# Tuning a minibinder against an mRNA interferase

Our target was an mRNA interferase from Hyphomicrobiales.

Target sequence: MTRPIGGRPLAAKPGDYCPEAGDVIWIDLDPTLGHEQSGRRPAIVVSPRSYNAVAGLCVICPITSRVRGYPFEAVLPEGASVRGVVLADQPRSISWEKRPIMPAGRAPDALLTEVRERLAALLGIE

Starting binder: QKKKKVKLSPSFRKDLRKLNERWKKEYADENPDMSEKQFNTMVQQNLERAETDPAFRKFMERKMKQ

The structures here were modelled rather than measured, so take every effect on binding as a prediction.

## The edge by the target's R41 and the surface around its P103

The starting binder served as our template, the design each swap was made on and compared with. Round one, E30Q, replaced a glutamate in the binder's first helix that formed a salt bridge with the target's R41. Predicted binding was essentially unchanged. The glutamine rested against the target's R40, perhaps offsetting the lost bridge, and the swap was not kept.

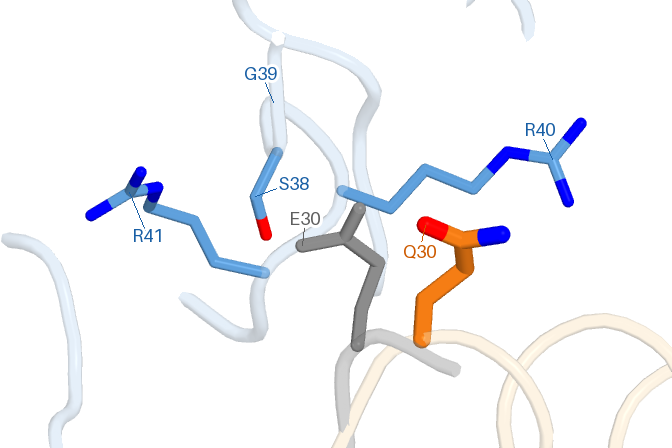
E30Q beside the target's R40 and R41, with the old side chain in gray, the new one in orange and target residues in blue. The close-ups each come from a single predicted structure, whose polar contacts are dashed; some don't hold up in repeat predictions, and the text doesn't count them.

Round two took us to the second helix with M42H, where the methionine lay against the target's A104. Predicted binding was far weaker. The binder could no longer be placed reliably, so there were no new contacts to read. A rigid, polar ring may have suited this spot less than a flexible, greasy chain.

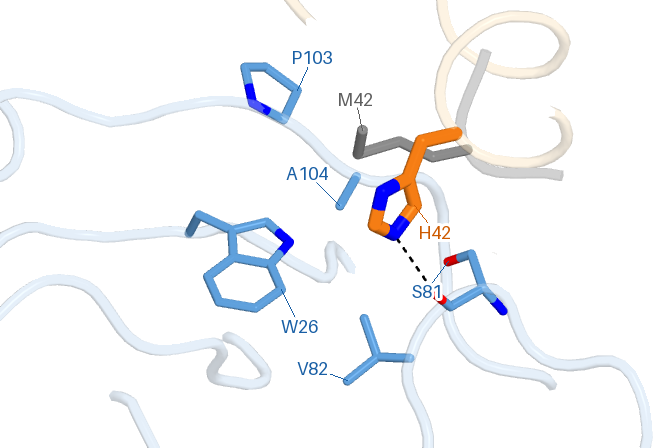
M42H near the target's W26, S81 and A104.

On the third helix, the binder's F56 nestled against the target's Y17 and P103, and round three tried F56Y. It came out far behind in the prediction, with no dependable binding arrangement. Tyrosine adds only a hydroxyl, which suggested little room, or no polar partner, around this ring.

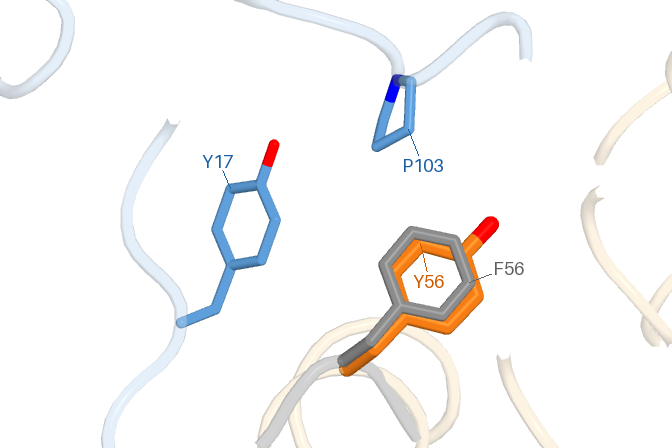
F56Y with the target's Y17 and P103.

Round four, F56W, changed that same ring facing the target's Y17 and P103. Predicted affinity decreased sharply, and the binder's placement was again uncertain. Both replacements were larger than phenylalanine and carried a polar group, so either bulk or polarity could have been responsible.

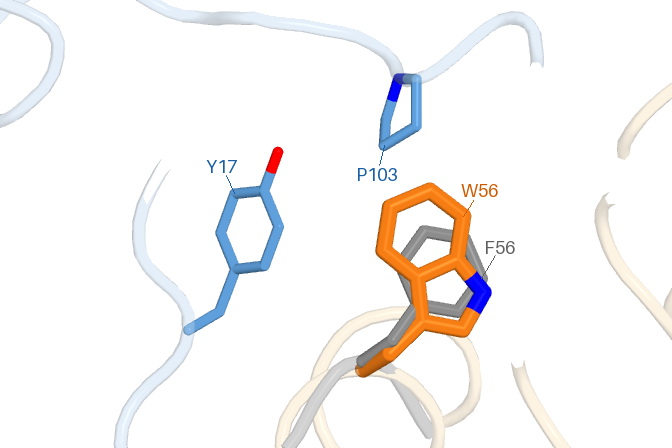
F56W with the target's Y17 and P103.

One helical turn along, the binder's F59 also touched the target's Y17 and P103. Round five's swap, F59I, was expected to reduce affinity greatly. No trustworthy complex emerged, but a short, branched chain plausibly could not cover tyrosine and proline rings as a flat aromatic face could.

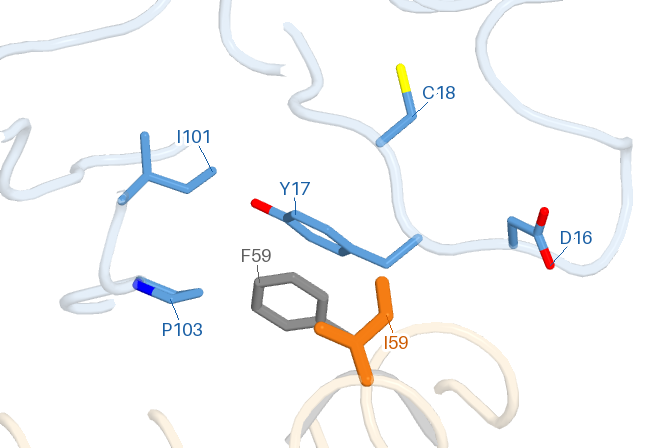
F59I, laid onto the earlier design's pose, near the target's Y17, I101 and P103.

## The target's S81 loop, exposed backbone and acidic patch

Still on the original template, round six made Q38M, at a second-helix glutamine that leaned on the target's S81. Predicted binding was reduced. Methionine kept that contact and also reached the target's R83, so the contacts alone did not explain the loss.

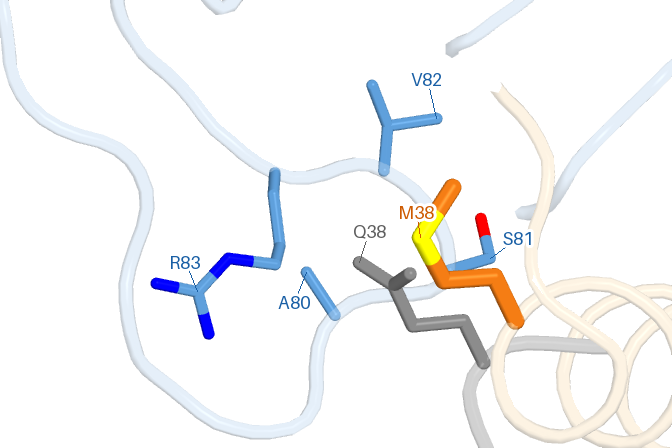
Q38M beside the target's S81 and R83.

Round seven was N46I. The binder's asparagine had hydrogen-bonded to the backbone of the target's P103. Here, predicted binding was much weaker. Isoleucine only grazed the target's P103 and A104. Elsewhere, the binder's Y27 and M42 gained contacts, while its N31 and Q38 lost theirs. The likely cost was leaving a backbone group without its hydrogen-bonding partner.

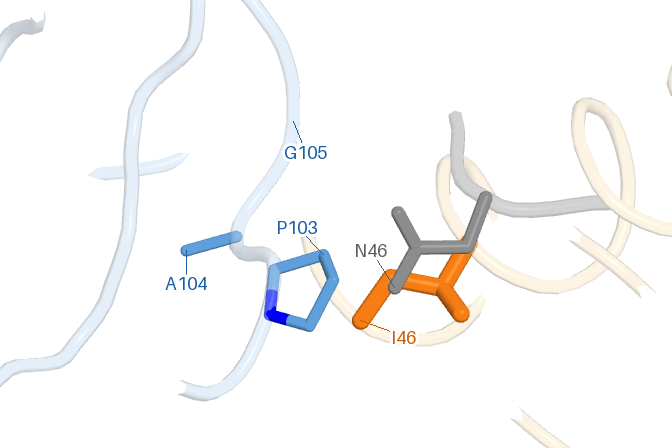
N46I beside the target's P103, A104 and G105.

The binder's K63, on the third helix, also hydrogen-bonded to target backbone, at I101. Round eight tried K63Q, and the variant came out about level in the prediction. Glutamine turned to the target's P9 and L10, bonding to the latter's backbone, while the binder's Q45, R49 and F59 picked up contacts. These gains may have balanced the loss, and the template kept its lysine.

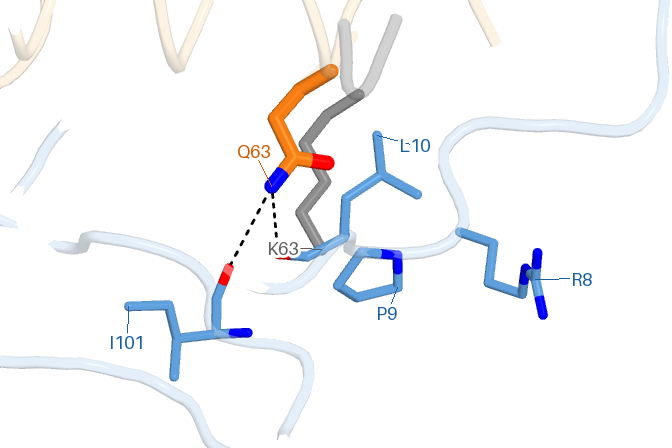
K63Q with the target's P9, L10 and I101.

In round nine, R49F replaced a second-helix arginine that formed salt bridges with the target's E20 and D23. Predicted affinity decreased steeply. The complex was too uncertain to interpret, but an uncharged ring presumably offered those acidic side chains little in place of a positive charge.

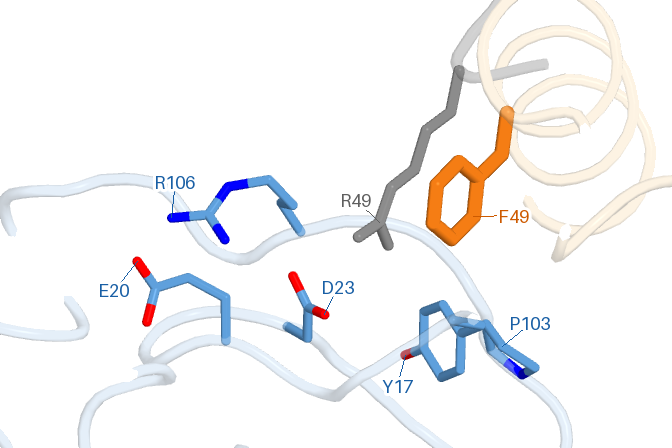
R49F near the target's Y17, E20 and D23.

Round ten brought us back to the methionine on the target's A104, with M42N. Predicted binding was weaker. Asparagine still met the target's A104 and touched its S81 too, which suggested that the side chain's nonpolar character mattered more than simply making contact.

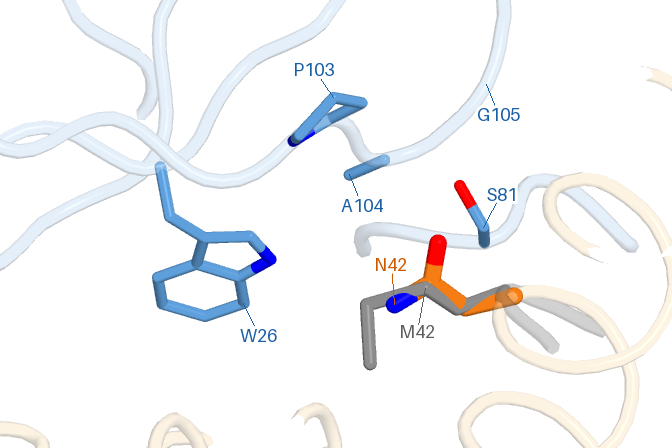
M42N near the target's W26, S81 and A104.

## The flanks at the target's D16 and S81

Round eleven, K58H, changed a third-helix lysine that made a salt bridge with the target's D16. Predicted binding was about the same, although histidine found no lasting partner on the target. The bridge probably contributed little, as is common for charge pairs exposed to water. The swap was not carried forward.

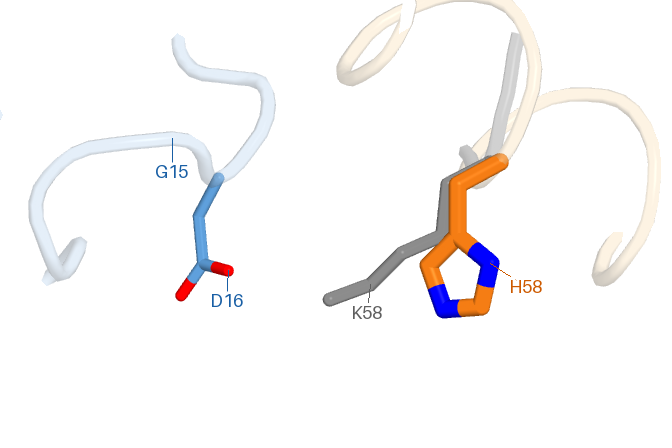
K58H beside the target's G15 and D16.

Round twelve tried M42D, again at the methionine facing the target's A104. This swap was expected to reduce affinity substantially. Aspartate touched the target's S81 and A104, just as asparagine had, while the binder's Q38 let go of that serine. Histidine, asparagine and aspartate together pointed to a preference for a nonpolar chain, and shielding a charge from water may have added a penalty here.

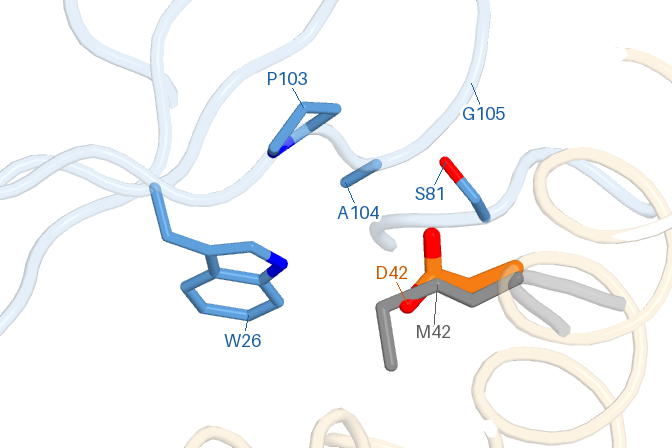
M42D near the target's W26, S81 and A104.

Round thirteen revisited the glutamine on the target's S81, with Q38T. It came out behind in the prediction. Threonine contacted the target's S81 and V82, and the binder's Q45 gained a hydrogen bond to the target's R106 backbone. As with methionine, the contacts gave no clear reason, though both replacements lacked glutamine's amide.

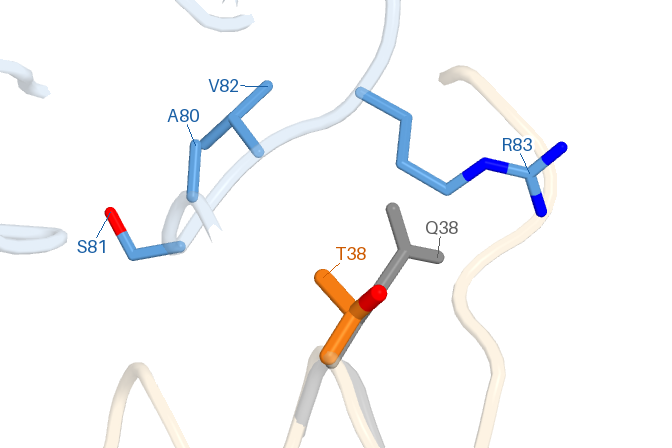
Q38T beside the target's S81 and V82.

In round fourteen, the swap was A55Y, at a third-helix alanine sitting against the target's D16. Predicted affinity decreased. Tyrosine reached the target's K13 and P14 instead, and the binder's Q45 and N46 gained hydrogen bonds to target backbone. However, the binder's R49 lost its bridge to the target's E20 and came near the target's own R49, a like charge. The bulky ring may have nudged the binder into a poorer charge arrangement.

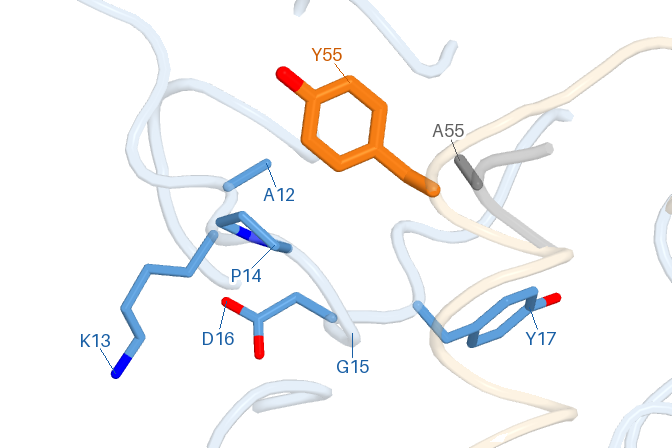
A55Y with the target's K13, P14 and D16.

## Around the target's W26

Round fifteen, still on the starting template, made N31Q in the loop after the binder's first helix, where asparagine touched the target's W26. Predicted binding was stronger, and this variant became the template. Glutamine kept that contact, added the target's P42 and V82, and hydrogen-bonded to the backbone of its R83. The binder's Y27 also met the target's I27, and its Q45 bonded to the target's R106 backbone, although the binder's Q38 left the target's S81. One extra methylene probably let the same amide reach a backbone partner.

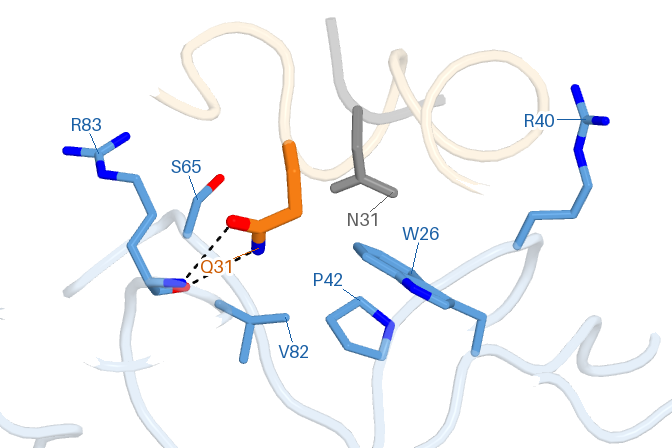
N31Q among the target's W26, P42, V82 and R83.

Round sixteen added W23Y in the first helix. In the new template, this tryptophan rested on the target's M102 and P103. Predicted binding was improved, and the swap was kept. Tyrosine lay against the target's W26 and M102. The binder's L19 and M60 now met that methionine too, while its Y27 moved from there to the target's R41. The smaller ring may have let its neighbours settle more closely.

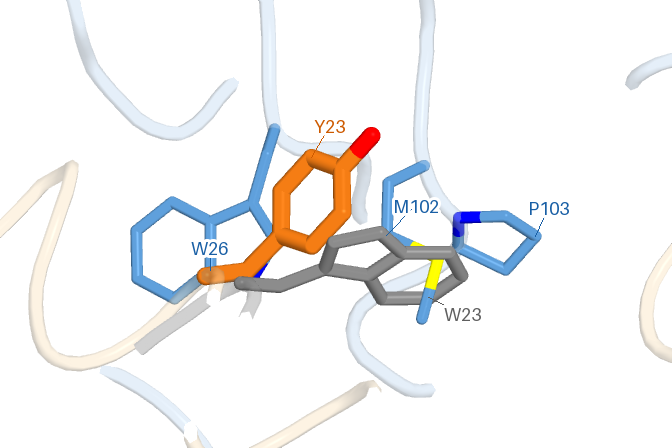
W23Y with the target's W26, M102 and P103.

## The interface as a whole

The best design carried N31Q and W23Y, and its predicted binding was far stronger than the starting binder's.

Final binder: QKKKKVKLSPSFRKDLRKLNERYKKEYADEQPDMSEKQFNTMVQQNLERAETDPAFRKFMERKMKQ

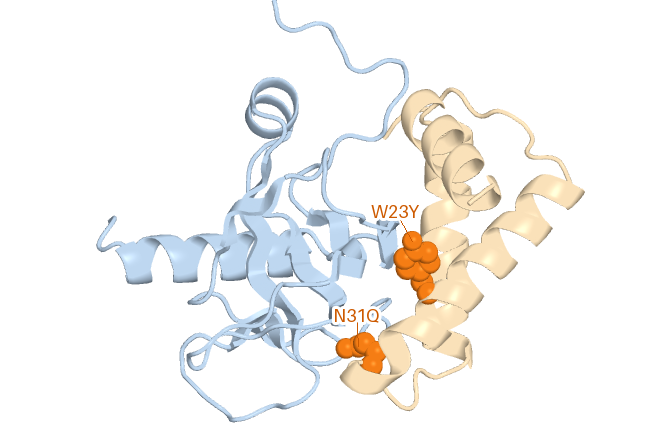
The final complex, with the target in pale blue, the binder in pale orange and the changed side chains, Y23 and Q31, as orange spheres.

So what did this target want from a binder? The predictions favored a nonpolar centre, with phenylalanines at binder positions 56 and 59 against the target's Y17 and P103, and methionine at 42 by its A104. They also favored well-placed polar groups: asparagine at 46 for the target's P103 backbone, and arginine at 49 for its E20 and D23. Around the target's W26, they preferred the longer amide of glutamine at binder position 31 and, with that in place, the smaller ring of tyrosine at 23.

Binder positions 30, 58 and 63 each tolerated the one replacement tried, while 38 did best as glutamine. The changes to avoid, by these predictions, were polar or charged side chains at 42, larger rings at 56, a bulky ring at 55, and giving up the ring at 59, the hydrogen bond at 46 or the positive charge at 49.